# A helical minibinder on a hydrophobic face of a Lachnospiraceae acyltransferase

The binder covered a helical surface near the N-terminus of an acyltransferase from Lachnospiraceae, along with part of a nearby loop. Leucines and isoleucines made up much of this face, with basic and aromatic side chains among them. All structures and binding effects described here were inferred by computation, and none was observed experimentally.

Target sequence: MSEYLIKIINRVIGILKILCWKILYGSRFHSGKMTFFYPGCHLMIEKTGSINIGDNCFFNRDCSMTSLGEINIGNDCIFGENVKIYDHNHRTDATKGPFRKQGYVIGRVEIGSNVWIGSDVLILPNIRIGDNVIIAAGAIVTKDIPDNVTYIQKRNSVEVPNGK

Starting binder sequence: SDDEEDEERVMEAMLKVIERSLKNANKKQVEEFLEQMKEHLPSDNPGVKKLMKAVEKMAEKKD

Structure prediction before any mutation:
Amino acid sequence: MSEYLIKIINRVIGILKILCWKILYGSRFHSGKMTFFYPGCHLMIEKTGSINIGDNCFFNRDCSMTSLGEINIGNDCIFGENVKIYDHNHRTDATKGPFRKQGYVIGRVEIGSNVWIGSDVLILPNIRIGDNVIIAAGAIVTKDIPDNVTYIQKRNSVEVPNGK
Amino acid sequence: SDDEEDEERVMEAMLKVIERSLKNANKKQVEEFLEQMKEHLPSDNPGVKKLMKAVEKMAEKKD
């Protein structure tokens, strides 16, 4: 099977996914013109949530978004593989019983236009990312990112000899 | 050739999936699906042209 044919198949699947999400979520989901999702993307919008995506955005394989509040994405954005976006957290008061029964803290996520988010990036609740931003792969975004920057989350590493 | 036969079989299988997925869709939903096909699929591919024509006919049969 040619690579060209595989691309056609993936596009049909992506178009069907957008159709299904529009049917399932109604006005809680918006996706603009030329916006597309590769296979494996998962999108869930709870009763209180909404996801709004502008025009000409591309989501590579296995991206995931779950909304209880609001996720807004502008135009001309590119998302690498396995990007995750959440606008909520579980409550974590250890004095009030099991975490899964405590409910959620609901926030929002705002992403501007012309944003390139690298693979394996996690975007946490209450984050605003500006316009013309590049986020290097593997970042865990815990603070707002201003317009016109490349955000790189540097790592330190060590080598430890075996047998110590 | 075997490659051409395989492409034809895949296009036929895709059409069956599309037909099943759109079986209970209303006219507006089918027309939106067709517009997205036009946006994302290569319009000069003979198999894609056949898929689009089939979806057009499905839309015409809806309310």

The 63-residue binder presented mainly its first two helices and the loop after the second. Each trial altered the best design so far and was judged against it.

## The target's loop at Met34

The first trial changed binder Glu39 to Arg. The glutamate, in the second helix, had lain against target Met34 and hydrogen-bonded to its backbone. In this variant, the predicted hold on the target was weaker. No reliable complex emerged, but arginine reverses the charge and cannot accept hydrogen bonds as a carboxylate does, which may have mattered. Glu39 stayed.

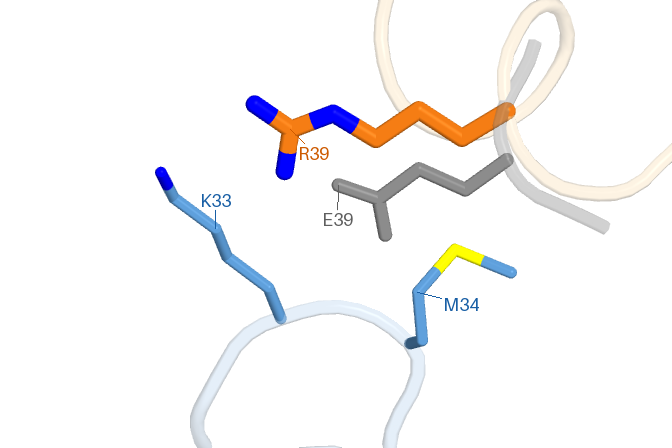
Glu39 to Arg near target Lys33 and Met34, with the old side chain gray, the new one orange and target residues blue. Each close-up shows one of several predicted models, with close polar atoms joined by dashes; the text goes by what most predictions agree on, which may be fewer bonds.

## The patch around target Leu19

Binder Ser21, in the first helix, only grazed target Leu16. The computed reading of Ser21 to Val was a gain in affinity. Valine reached target Leu16, Leu19 and Cys20, although binder Gln29 left target Ile23. Replacing a hydroxyl with a compact hydrocarbon branch probably suited this greasy patch, and Val21 was carried forward.

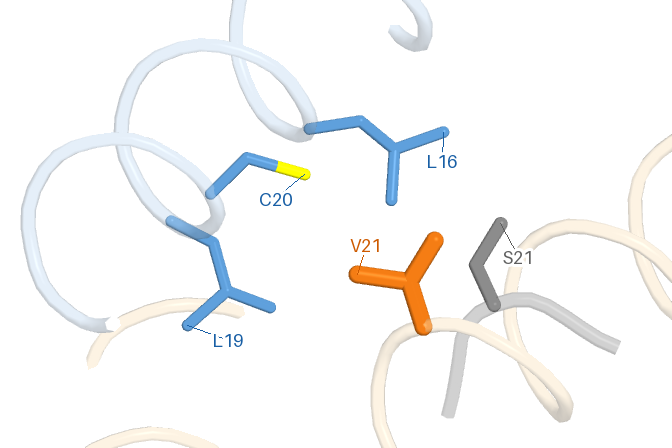
Ser21 to Val beside target Leu16, Leu19 and Cys20.

Next came binder Ala25 to Leu, at a loop position that had brushed target Leu19 and Ile23. Modelled binding worsened. Leucine settled against both, but binder Val21 lost target Leu19 and Cys20, and binder Ile18 lost target Leu16. The added bulk seemed to displace its neighbours, and alanine remained.

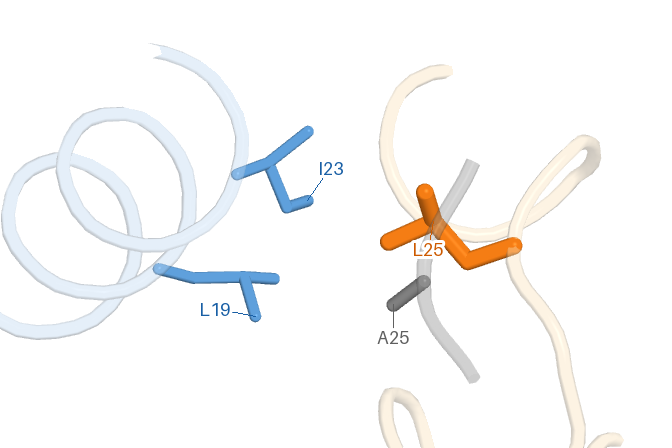
Ala25 to Leu beside target Leu19 and Ile23.

The binder was then changed by Gln29 to Arg, where the glutamine now rested on target Leu19. What followed was a predicted impairment of binding. Arginine kept that contact and reached target Lys22, perhaps bringing like charges too close. The change was dropped.

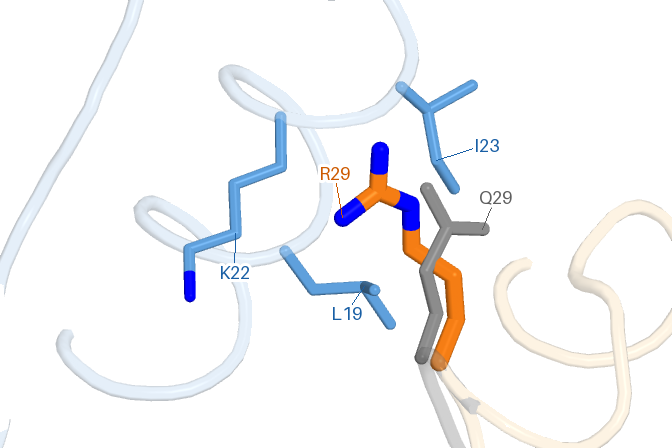
Gln29 to Arg near target Leu19, Lys22 and Ile23.

## Both ends of the target helix

One trial paired binder Glu35 to Gln with Leu41 to Lys. Glu35 had no lasting target contact, whereas Leu41, in the loop after the second helix, lay against target Arg11 and Val12. This variant's computed hold was weaker, and it was set aside. Neither new residue engaged the target steadily. A positive charge beside Arg11 was a plausible cause, although the pairing left the blame uncertain.

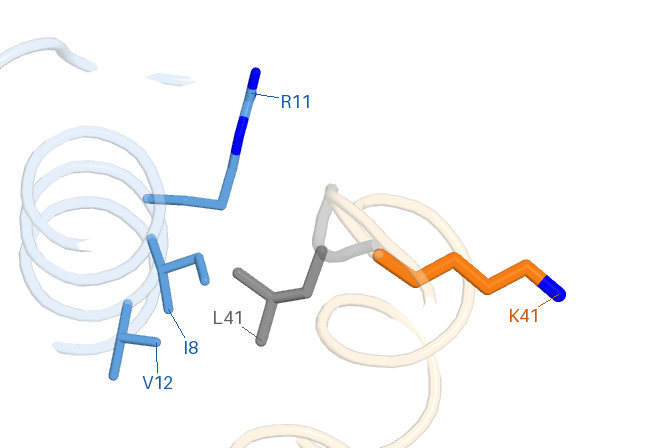
Leu41 to Lys near target Ile8, Arg11 and Val12.

Binder Val21 to Phe was tried with His40 to Asn. Valine had covered target Leu16, Leu19 and Cys20. Histidine had touched target Ile15, Met34 and Phe36, while its backbone hydrogen-bonded to target Arg11. The prediction was a loss in affinity. Phenylalanine kept valine's partners, but asparagine retained only the backbone bond. Losing the ring at 40 or crowding position 21 could each explain the result, and neither change was kept.

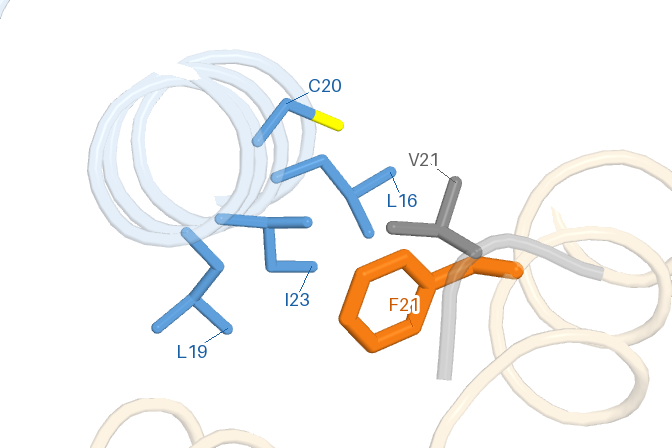
Val21 to Phe among target Leu16, Leu19, Cys20 and Ile23.

Binder Leu22 to His was combined with Ala25 to Leu. Leu22 had leaned on target Leu19, and Ala25 had skimmed Leu19 and Ile23. Predicted binding worsened sharply, with no dependable arrangement of the complex. A polar ring facing Leu19 may have compounded the cost of bulk at 25. Both were discarded.

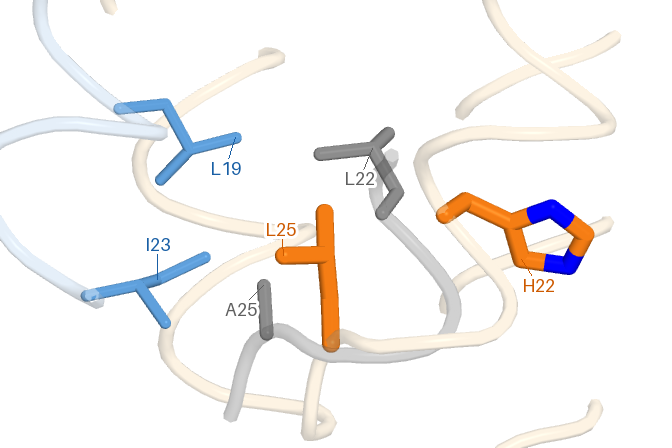
Ala25 to Leu and Leu22 to His near target Leu19 and Ile23.

The binder next received Val17 to Ala and Gln29 to Asn, replacing a faint touch on target Leu16 and a contact with target Leu19, respectively. No net effect on binding was predicted. Alanine made no persistent contact, while asparagine still met Leu19, so little seemed to have been given up. The best design so far stood.

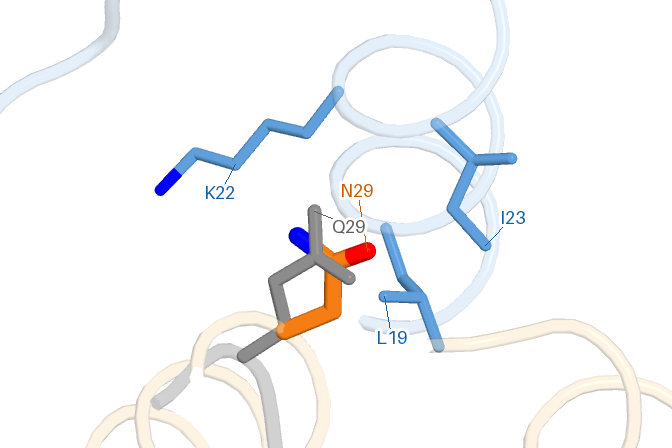
Gln29 to Asn near target Leu19, Lys22 and Ile23.

Binder Ala25 to Met came with Gln36 to Tyr. The alanine had lightly touched target Leu19 and Ile23, and the glutamine had rested on target Ile15. In this variant, the modelled hold was weaker. Methionine met both of alanine's partners, and tyrosine added target Ile18 and a hydrogen bond to target Lys22. Yet binder Ile18 and Val21 lost the same contacts as with Leu25, again suggesting crowding at 25. Neither change was retained.

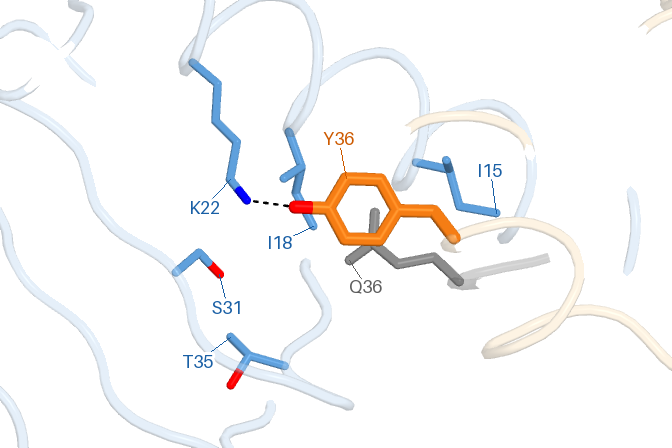
Gln36 to Tyr near target Ile15, Ile18, Lys22, Ser31 and Thr35.

## Target Arg11, Val12 and their neighbours

Binder Leu41 to Met altered only the residue lying on target Arg11 and Val12. The calculation pointed to a loss in affinity. Methionine kept Val12 but exchanged Arg11 for target Ile15. Hydrophobicity alone was apparently insufficient, and leucine, whose branched shape may have fitted better, stayed.

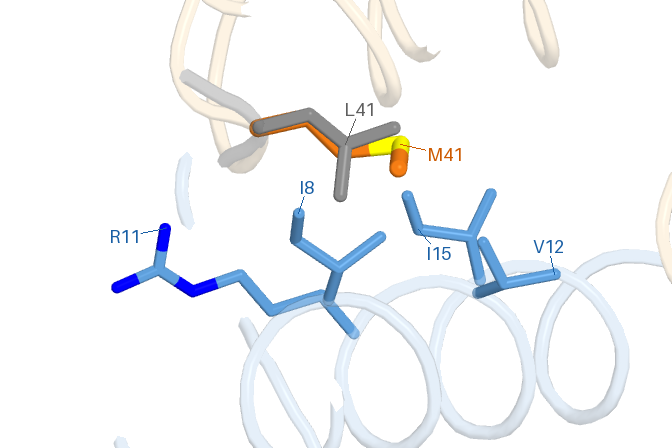
Leu41 to Met near target Ile8, Arg11, Val12 and Ile15.

Binder Gln29 to Trp and Leu41 to Lys together replaced residues touching target Leu19 and, at 41, Arg11 and Val12. Computed binding worsened greatly, and no trustworthy complex formed. A bulky ring at one end and a charge at the other may both have interfered. The pair was rejected.

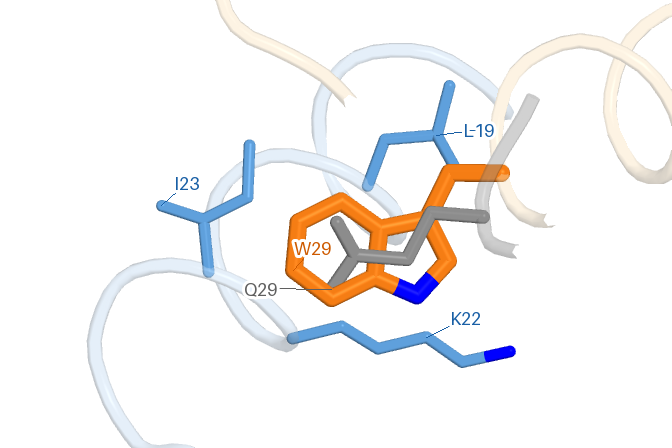
Gln29 to Trp near target Leu19, Lys22 and Ile23.

The binder was changed by Leu41 to Gln, again at the contact with target Arg11 and Val12. The predicted consequence was impaired binding. Glutamine kept Arg11 but lost Val12, probably because an amide is a poor cover for a hydrocarbon surface. Leucine remained.

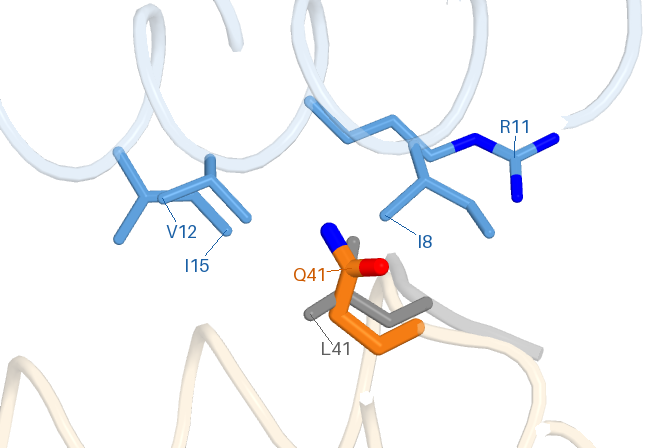
Leu41 to Gln near target Ile8, Arg11, Val12 and Ile15.

## The pocket at target Phe36 and the helix edges

Binder Gln29 to Ile accompanied His40 to Trp. Glutamine had touched target Leu19, and histidine had sat among target Ile15, Met34 and Phe36. The variant's expected hold was weaker. Both replacements preserved these contacts, and tryptophan also lay against target Arg11, but binder Val21 lost target Leu19 and Cys20. Either change might have shifted the binder, and neither was adopted.

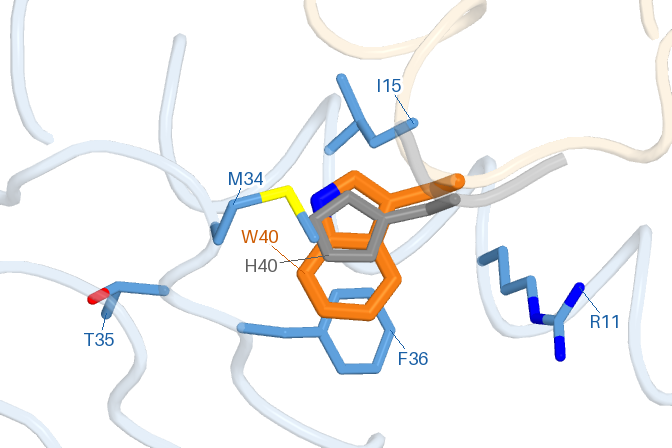
His40 to Trp among target Arg11, Ile15, Met34, Thr35 and Phe36.

Binder His40 to Phe, in the same pocket, was paired with Asn45 to Asp, at a loop residue that had scarcely reached target Tyr4 and Ile8. The computed verdict was a gain in affinity. Phenylalanine kept histidine's partners and the backbone bond to target Arg11, while aspartate lay against Tyr4 and hydrogen-bonded to it. A less polar ring in a nonpolar pocket and the new bond could both have helped. The two were carried forward.

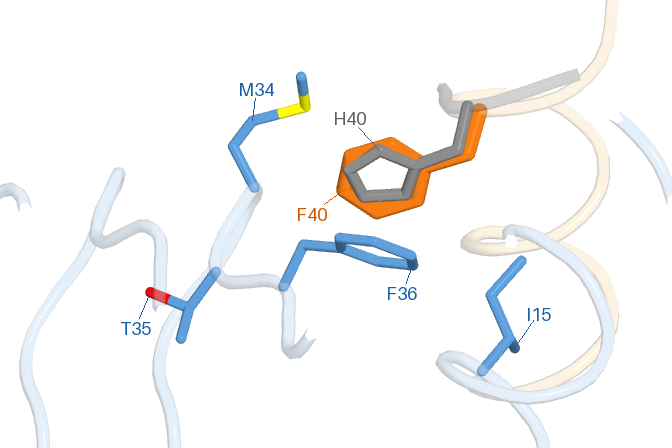
His40 to Phe among target Ile15, Met34, Thr35 and Phe36.

Binder Val17 to Leu and Asn24 to Tyr both fell in the first helix. Valine had grazed target Leu16, and asparagine had come to rest on target Ile23. Predicted binding improved. Leucine made fuller contact with Leu16, and tyrosine lay on Ile23. The larger side chains probably buried more nonpolar surface, though their shares could not be separated. Both were kept.

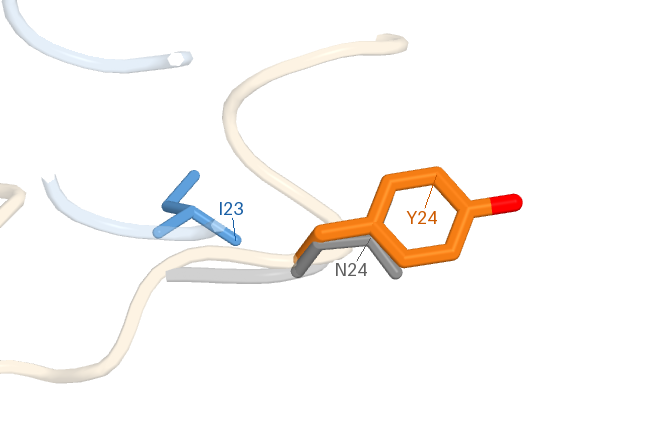
Asn24 to Tyr beside target Ile23.

The binder then took Ala25 to Leu and Leu41 to Ala. Ala25 had just reached target Leu19 and Ile23, while Leu41 now covered target Ile8, Arg11 and Val12. A severe impairment of binding was predicted, with no credible complex. Crowding at one end and a cavity at the other were a likely explanation, and both changes were dropped.

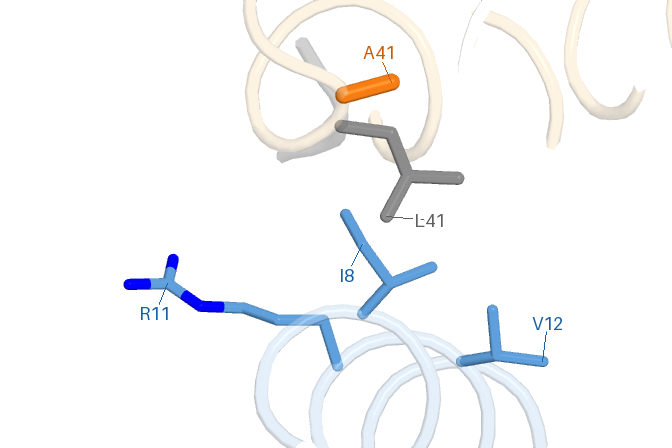
Leu41 to Ala near target Ile8, Arg11 and Val12.

Binder Met14 to Leu was joined by Gln36 to Met. Met14 had contacted target Ile9 and Val12, and Gln36 target Ile15. In this variant, the predicted hold was stronger. Leucine kept the same partners, and Met36 spanned target Ile15 and Ile18, although binder Tyr24 lost target Ile23. A less flexible side chain at 14 or a nonpolar one at 36 may have been responsible. Both were retained.

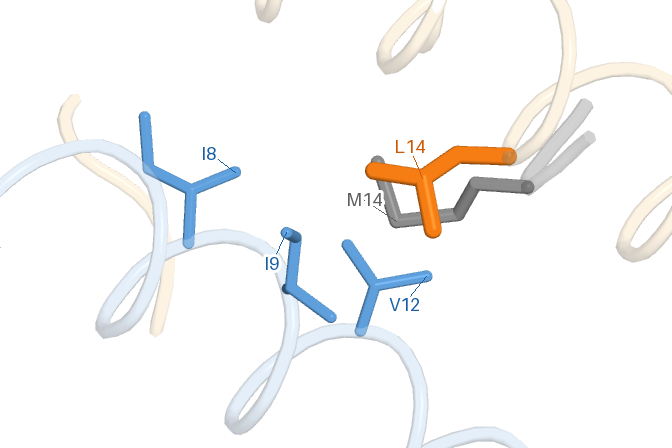
Met14 to Leu near target Ile8, Ile9 and Val12.

## What the surface favored

That variant was the best overall, with a confidently modelled interface and predicted binding far better than at the start. It carried Met14 to Leu, Val17 to Leu, Ser21 to Val, Asn24 to Tyr, Gln36 to Met, His40 to Phe and Asn45 to Asp.

Final binder sequence: SDDEEDEERVMEALLKLIERVLKYANKKQVEEFLEMMKEFLPSDDPGVKKLMKAVEKMAEKKD

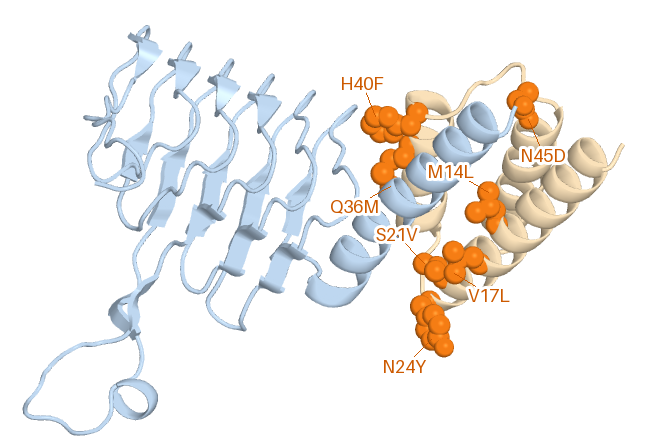
The final complex, with the target pale blue, the binder pale orange and side chains that differ from the start as orange spheres.

The predictions favored close-fitting nonpolar cover along the target helix. Binder Leu14, Leu17, Ile18, Val21, Phe33 and Met36 supplied it from target Ile9 to Cys20, with binder Phe40 against target Ile15, Met34 and Phe36. The clearest single-change evidence supported valine over serine at binder position 21, and leucine over methionine or glutamine at 41. The other adopted changes were supported only in pairs.

Acidic binder residues provided polar anchors: Glu39 to the backbone of target Met34, Asp45 to target Tyr4, and Glu32, never varied, in a salt bridge with target Lys22. The predictions argued against a positive charge at binder positions 29, 39 or 41, and against bulk at 25, where new contacts came at the expense of neighbouring ones.